The target is a bacterial anti-sigma factor antagonist.

Target sequence: MELNTNLENDVLIIEIIGHLDTVTAPVYEKKMLELMADNQLFAADCSQLDYVSSSGLRVLLMTLKTITNKGGKFILYGLQEPVLEVFKICRFDNLFSIVADKEAALQQIND

Starting nanobody, numbered sequentially along the chain like the target: EVQLVESGGGVVQPGGSLRLSCVASRISENVLALAWYRQTPGNQRDWLATITFDDSTEYADSVKGRFTVSRDNAKNTVYLQMNSLRPEDTALYYCRDKLDDYWGQGTLVTVSS

Predicted starting complex, target first:
Amino acid sequence: MELNTNLENDVLIIEIIGHLDTVTAPVYEKKMLELMADNQLFAADCSQLDYVSSSGLRVLLMTLKTITNKGGKFILYGLQEPVLEVFKICRFDNLFSIVADKEAALQQIND
Amino acid sequence: EVQLVESGGGVVQPGGSLRLSCVASRISENVLALAWYRQTPGNQRDWLATITFDDSTEYADSVKGRFTVSRDNAKNTVYLQMNSLRPEDTALYYCRDKLDDYWGQGTLVTVSS
Repeated sequence: MELNTNLENDVLIIEIIGHLDTVTAPVYEKKMLELMADNQLFAADCSQLDYVSSSGLRVLLMTLKTITNKGGKFILYGLQEPVLEVFKICRFDNLFSIVADKEAALQQIND
Repeated sequence: EVQLVESGGGVVQPGGSLRLSCVASRISENVLALAWYRQTPGNQRDWLATITFDDSTEYADSVKGRFTVSRDNAKNTVYLQMNSLRPEDTALYYCRDKLDDYWGQGTLVTVSS
């Protein structure tokens, strides 16, 4: 798993690449805790997120809760169909803000 | 890994009630999506109800209005309250973690006079 960042107009773009599973979830969590200390607005590029386990879902949920408790926003874009189906099993598709692409994510953050 | 243990099955007369429990162990966090199923001999397991982490629920038409699924997060336990039981409800009842596809061992419910 790779996690790349780019700051655009006060929105931190997080590119999540590969698998988010039991092995990689702690790495994601540590990095996101560092980023959440200094940032409130996040857009996650999930277009190269190939696989999410239940452990991956739990750290994504923690990210959402932490960011929203601080008054921030966490928007996902580019989810692949297999990952979106996993989200639907636990109703995460109704919980997370999911949009098609970066432009839509940045627009939704400004609203 | 999650380990699921069902309990609360038994023998009850038609019209009676039972409450089944499903305890999830080996992790400190609640199961994100849990479902109840039942099975009679020679048949496939039938889905009955699902509860998700946000307490949203869905029910099969055959049990809607008679069965209620609920959760106690402090005990990491999901319940199936079964009311107005009928002989047709006699089955082995299972809980299932839908994300990781773990099943419990089952608890037997017998509805007879």

All structures and binding changes here are computer predictions, not laboratory measurements.

## Round 1: E29F+D54Q

In which direction does E29F+D54Q push binding?

Prediction: Downward. The binder's E29 in CDR1 and D54 in CDR2 form salt bridges with target R58 and R91, respectively. F29 still lies against R58 and Q54 touches target L95, but both charge pairs disappear. Binder F53 also leaves target F92 and L95. These losses may outweigh the added contacts, and the starting design stays.

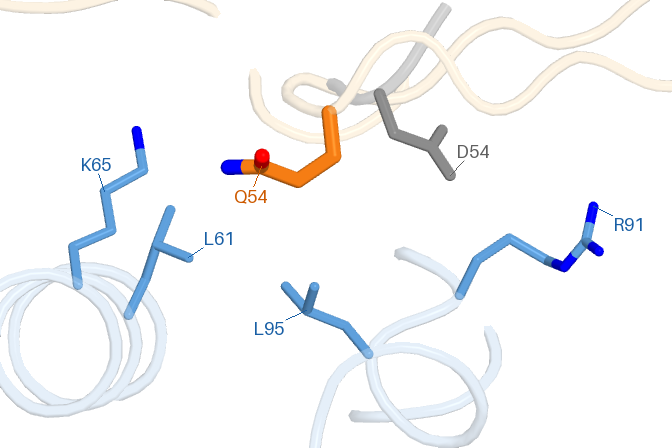
D54Q near target L61, K65, R91 and L95, with the old side chain gray, the new one orange and target residues blue. The close-ups each come from a single predicted structure, whose polar contacts are dashed; the description keeps to bonds found in a majority of the models.

## Round 2: T52I+S56T

How does T52I+S56T alter the way the binder recognises the target?

Prediction: Recognition worsens. In CDR2, I52 touches target C90 and R91 as threonine did. T56 keeps a hydroxyl but lacks serine's hydrogen bond to R91, and binder D54 loses its salt bridge there too. The added bulk may disturb the polar contacts around this arginine.

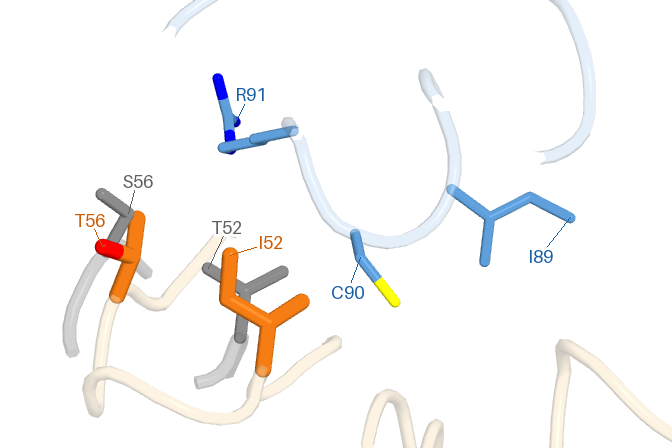
T52I+S56T beside target I89, C90 and R91.

## Round 3: F53W+L99F

After F53W+L99F, does binding go down?

Prediction: Yes, sharply. Binder F53 rests on target L61, F92 and L95, while L99 in CDR3 meets target L57 and I89. Both replacements stay hydrophobic but grow, perhaps beyond the available room. The variant has no reliable bound arrangement, so its contacts cannot be read.

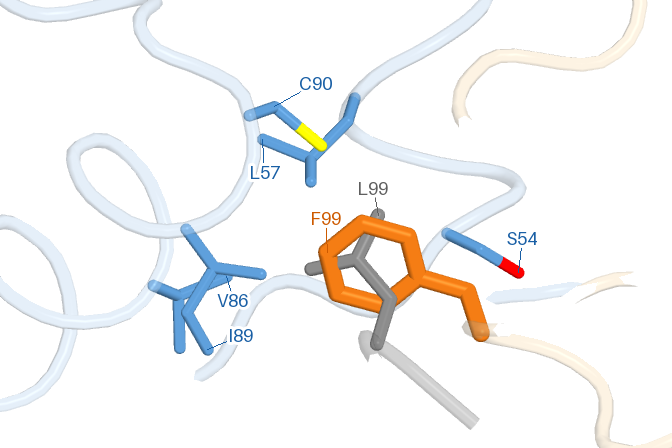
L99F near target L57, V86, I89 and C90.

## Round 4: L32I+F53E

Is it true that L32I+F53E would leave binding unaffected?

Prediction: No, binding would drop steeply. L32 in CDR1 lies against target L57 and R58, and isoleucine moves its branch closer to the backbone. Glutamate brings a charge to the hydrophobic patch that F53 covered. Either could be costly, but the complex is too uncertain to tell.

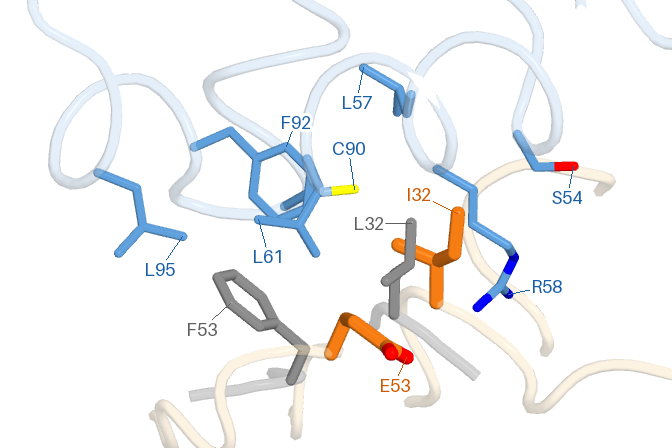
L32I+F53E with target L57, R58, L61, F92 and L95.

## Round 5: D54S+D100Y

Does the D54S+D100Y variant hold on to the target more tightly?

Prediction: Seemingly not; its grip loosens greatly. Serine cannot reproduce D54's salt bridge with target R91. In CDR3, tyrosine puts a large ring where D100 hydrogen-bonds to target S54. No dependable placement emerges, possibly because two polar anchors change at once.

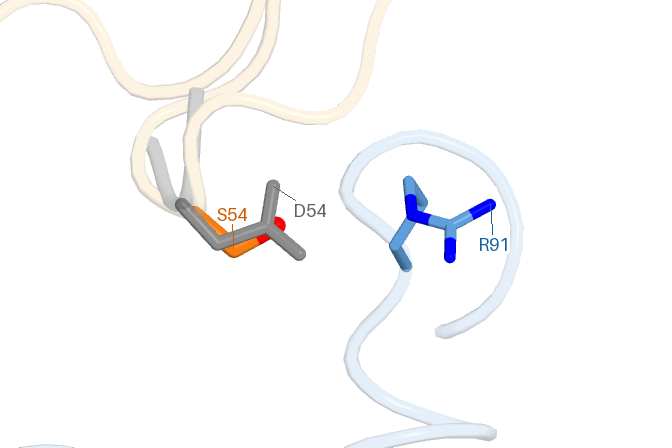
D54S beside target R91, overlaid on the earlier design's pose.

## Round 6: L32I+F53W

Is L32I+F53W positive, negative or null for affinity?

Prediction: Strongly negative, most likely. The side chain against target L57 and R58 changes shape, and the ring against target L61, F92 and L95 grows. The binder's position becomes uncertain. Hydrophobic character alone seems insufficient here, though neither replacement has been tried by itself.

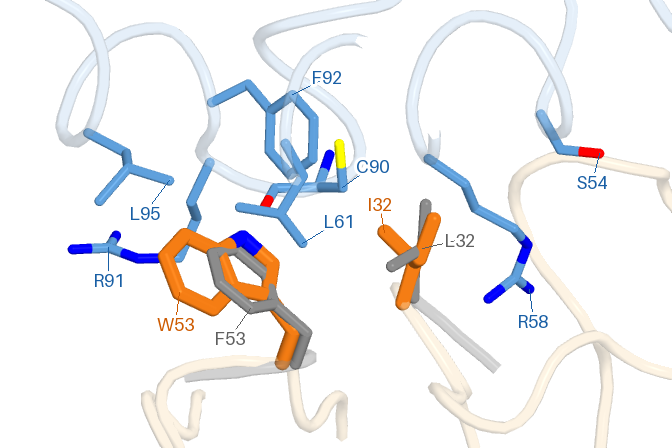
L32I+F53W overlaid on the earlier design's pose, near target R58, L61, F92 and L95.

## Round 7: E29F+F53I

Which way does E29F+F53I move binding?

Prediction: Upward. F29 gives up the salt bridge but stays against target R58, whose long side chain can support an aromatic ring. The smaller I53 touches only target L61, and binder D54 and S56 lose their polar bonds to target R91.

These thinner contacts do not explain the gain. E29F also appeared in the round 1 loss, so its partner or the combination seems to matter. Both replacements are carried forward into the best design so far.

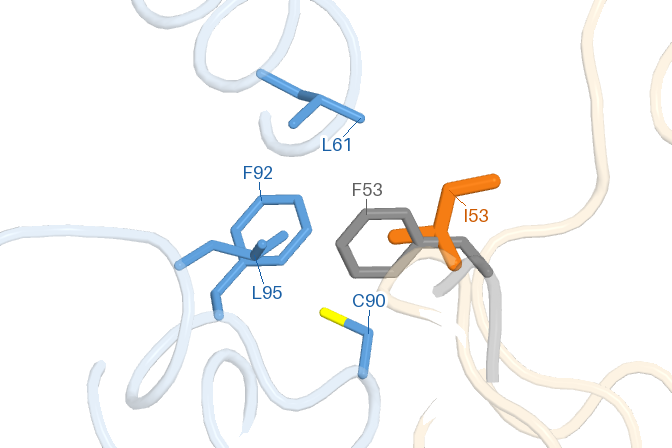
F53I among target L61, C90, F92 and L95.

## Round 8: F29E+L32F

What does F29E+L32F do to recognition of the target?

Prediction: Recognition worsens greatly. The restored glutamate does not recover its salt bridge with target R58 and has no lasting contact at all. F32 reaches target C90 and F92 as well as L57 and R58, but binder A33 leaves C90 and binder L99 leaves target I89. The larger ring may gain contacts at its neighbours' expense.

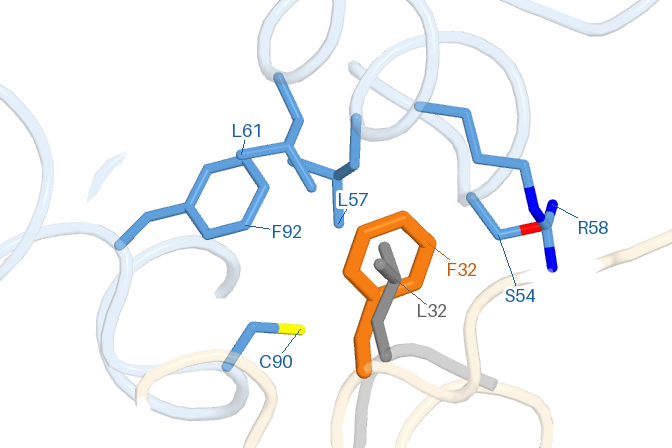
L32F among target L57, R58, C90 and F92.

## Round 9: F29L+L32I

Does binding fall after F29L+L32I?

Prediction: Yes, a long way. Leucine removes the flat ring lying on target R58, while isoleucine reshapes the neighbouring contact with target L57 and R58. No trustworthy complex results. L32I has now accompanied large losses with three different partners, which casts suspicion on it without isolating it.

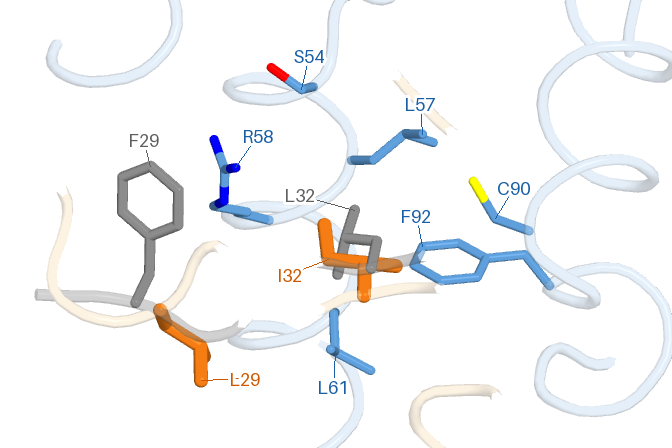
F29L+L32I near target L57, R58 and L61.

## Round 10: T52V+L99F

Would T52V+L99F leave binding as it is?

Prediction: No, binding would drop sharply. Valine keeps threonine's shape but removes its hydroxyl beside target C90 and R91. Phenylalanine enlarges L99, which in the best design so far meets target S54, L57 and I89. The binder finds no clear placement. As in round 3, crowding at position 99 is a plausible cause.

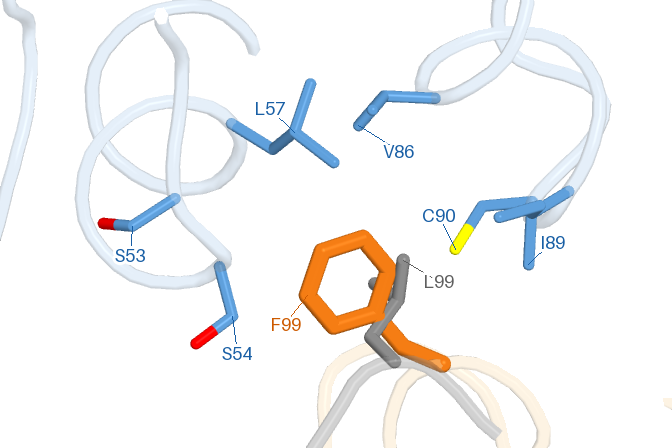
L99F near target S54, L57, V86 and I89.

## Round 11: F29K+D100S

Does F29K+D100S give a tighter hold?

Prediction: Seemingly not; the hold is much weaker. K29 still touches target R58, but sets one positive charge beside another. S100 loses aspartate's hydrogen bond to target S54 and finds no regular partner. Binder L32 and L99 pick up contact with target C90, apparently too little to compensate.

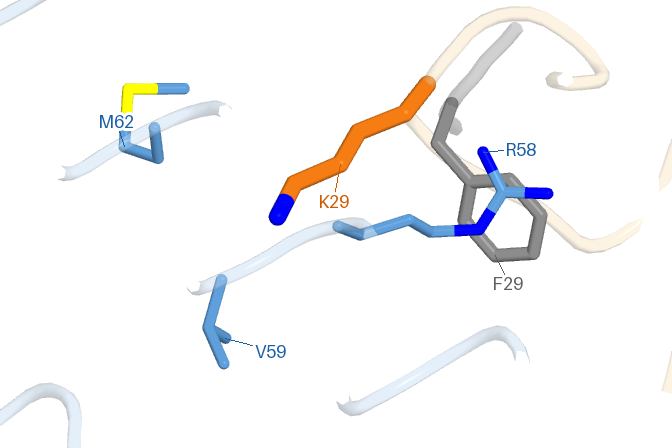
F29K beside target R58, V59 and M62.

## Round 12: A33V+D54F

Should we rate A33V+D54F positive, negative or null for affinity?

Prediction: Very negative, most likely. A33 in CDR1 fits its single methyl against target I89 and C90, where valine may be too big. D54, which touches target L95 in the best design so far, becomes a bulky ring. The modelled complex is too doubtful to show whether either is crowded.

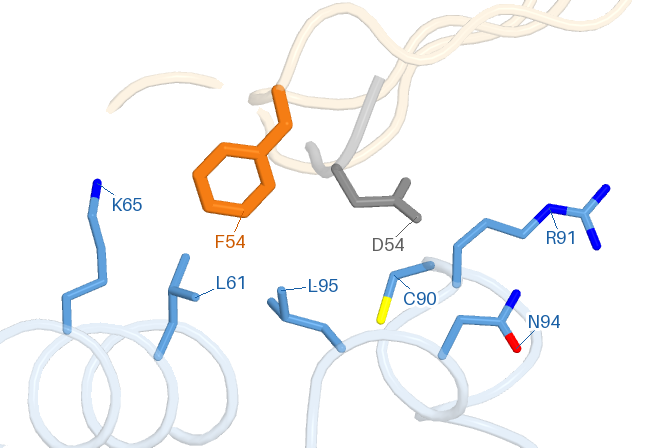
D54F near target L61, R91, N94 and L95.

## Round 13: L32Y+D54K

In which direction does L32Y+D54K push binding?

Prediction: Far downward. Tyrosine places a large ring and a hydroxyl where leucine met target L57 and R58. Lysine reverses the charge at binder position 54, close to target R91. Crowding and repulsion are both plausible, but there is no convincing bound structure to check them against.

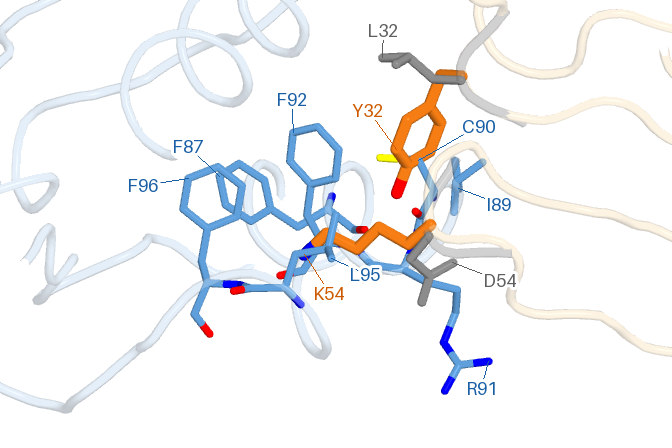
L32Y+D54K overlaid on the earlier design's pose, near target C90, R91, F92 and L95.

## Round 14: N30P+D54L

How does N30P+D54L change recognition?

Prediction: Recognition worsens. N30 only grazes target R58, and proline loses that touch while restricting the CDR1 backbone. L54 adds target F92 to the existing L95 contact, a reasonable hydrophobic match. However, binder L32 leaves R58, T52 leaves target R91, and I53 moves from target L61 to F92. The rearrangement seems to cost more than it brings.

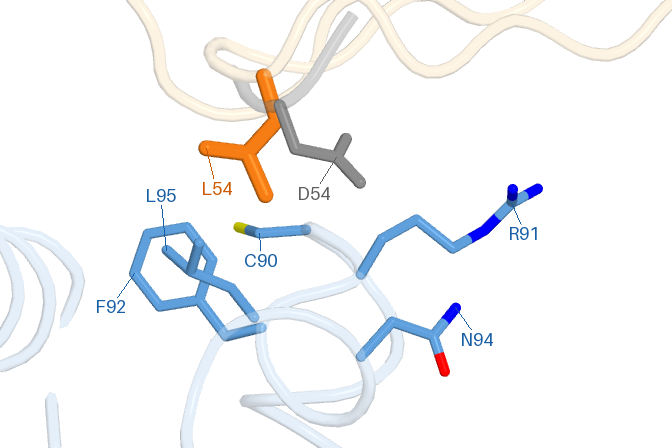
D54L near target R91, F92 and L95.

## Round 15: L32S+D100F

With L32S+D100F, does binding go down?

Prediction: Yes, steeply. Serine removes most of the hydrophobic surface that binder position 32 offers target L57 and R58. Phenylalanine's side chain cannot make D100's hydrogen bond to target S54. No reliable pose remains, which fits the idea that one or both original contacts help seat the binder.

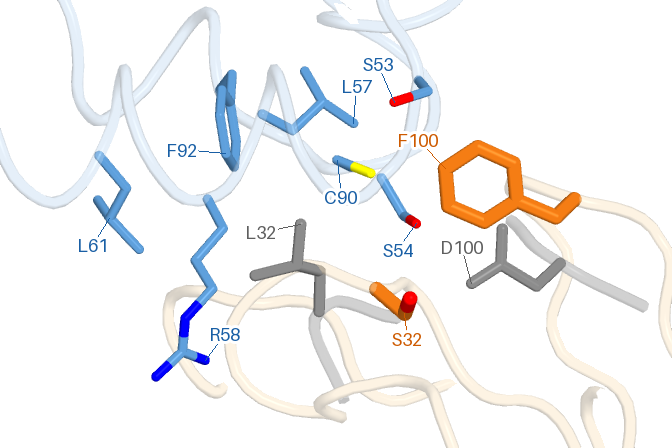
L32S+D100F with target S54, L57, R58 and L61.

## Round 16: L32W+T52Q

Is it true that L32W+T52Q would make no difference to binding?

Prediction: No, binding would fall greatly. Tryptophan is far larger than the leucine against target L57 and R58. Glutamine puts a longer polar chain where compact T52 meets target C90 and R91. Both sites may lack the room, although the uncertain placement leaves this unconfirmed.

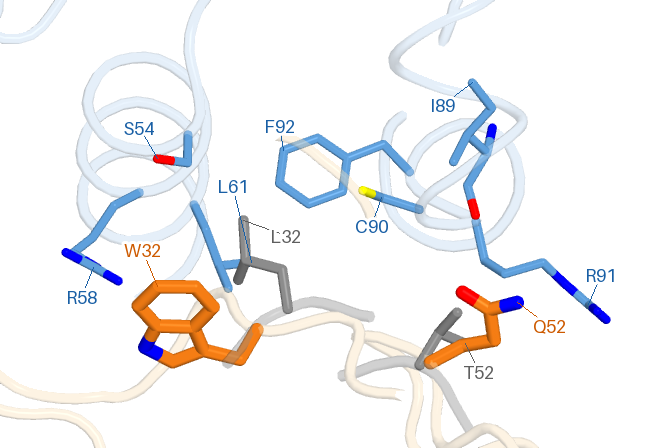
L32W+T52Q near target R58, C90, R91 and F92.

## Round 17: T52V+D54Q

Does the T52V+D54Q variant grip the target more tightly?

Prediction: Seemingly yes. V52 keeps threonine's contacts with target C90 and R91. Q54 trades the touch on target L95 for hydrogen bonds to the backbone of C90 and R91. Its amide can donate hydrogen bonds, which charged aspartate cannot. Binder S56 regains its hydrogen bond to R91, binder E58 forms a salt bridge with it, and I53 shifts from target L61 to F92.

This polar network plausibly explains the gain. Each replacement appeared earlier in a losing pair, so neither earns the credit alone. Both are kept.

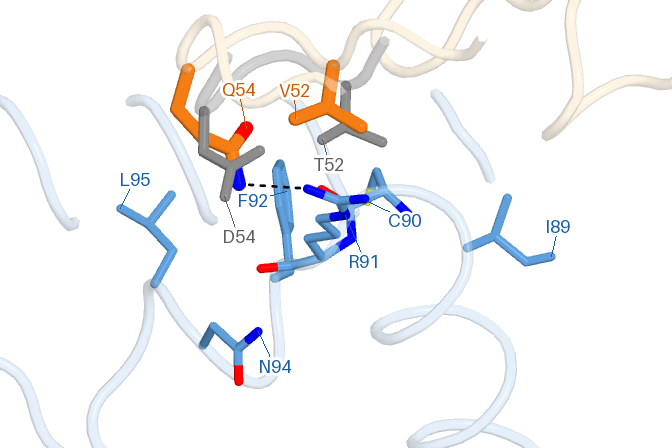
T52V+D54Q beside target C90, R91 and F92.

## What does this target want from a binder?

The best design overall carries E29F+T52V+F53I+D54Q. It is predicted to bind better than the starting nanobody, with moderate confidence in its interface.

Final sequence: EVQLVESGGGVVQPGGSLRLSCVASRISFNVLALAWYRQTPGNQRDWLATIVIQDSTEYADSVKGRFTVSRDNAKNTVYLQMNSLRPEDTALYYCRDKLDDYWGQGTLVTVSS

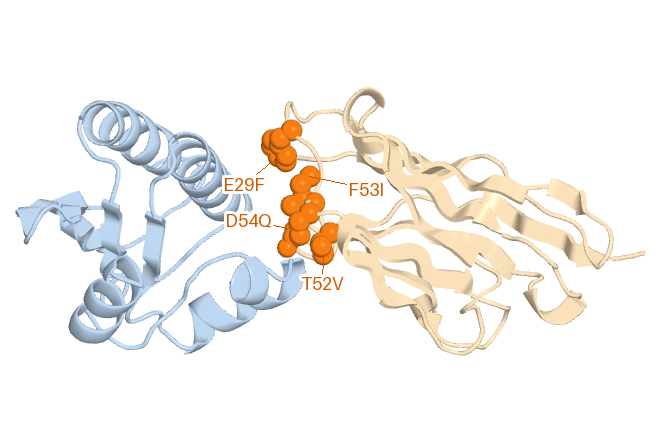
The whole final complex, with the target pale blue, the binder pale orange and side chains that differ from the start as orange spheres.

The predictions favor modestly sized hydrophobic side chains against the target's helical L57, I89, C90 and F92. The binder supplies leucines at 32 and 99, alanine at 33, valine at 52 and isoleucine at 53. At the edge, they favor phenylalanine at binder position 29 against target R58.

Polar contacts complete the predicted interface. Binder Q54 bonds to the backbone of target C90 and R91, binder S56 and E58 engage R91 in its loop, and binder D100 hydrogen-bonds to target S54.

The predictions argue against replacing binder L32 or D100, enlarging A33 or L99, placing tryptophan or glutamate at 53, and bringing lysine near the target's arginines. Every such variant shows a large predicted loss. Since all replacements come in pairs, these warnings are inferences about individual positions, and a replacement that loses in one setting may still belong to a better design in another.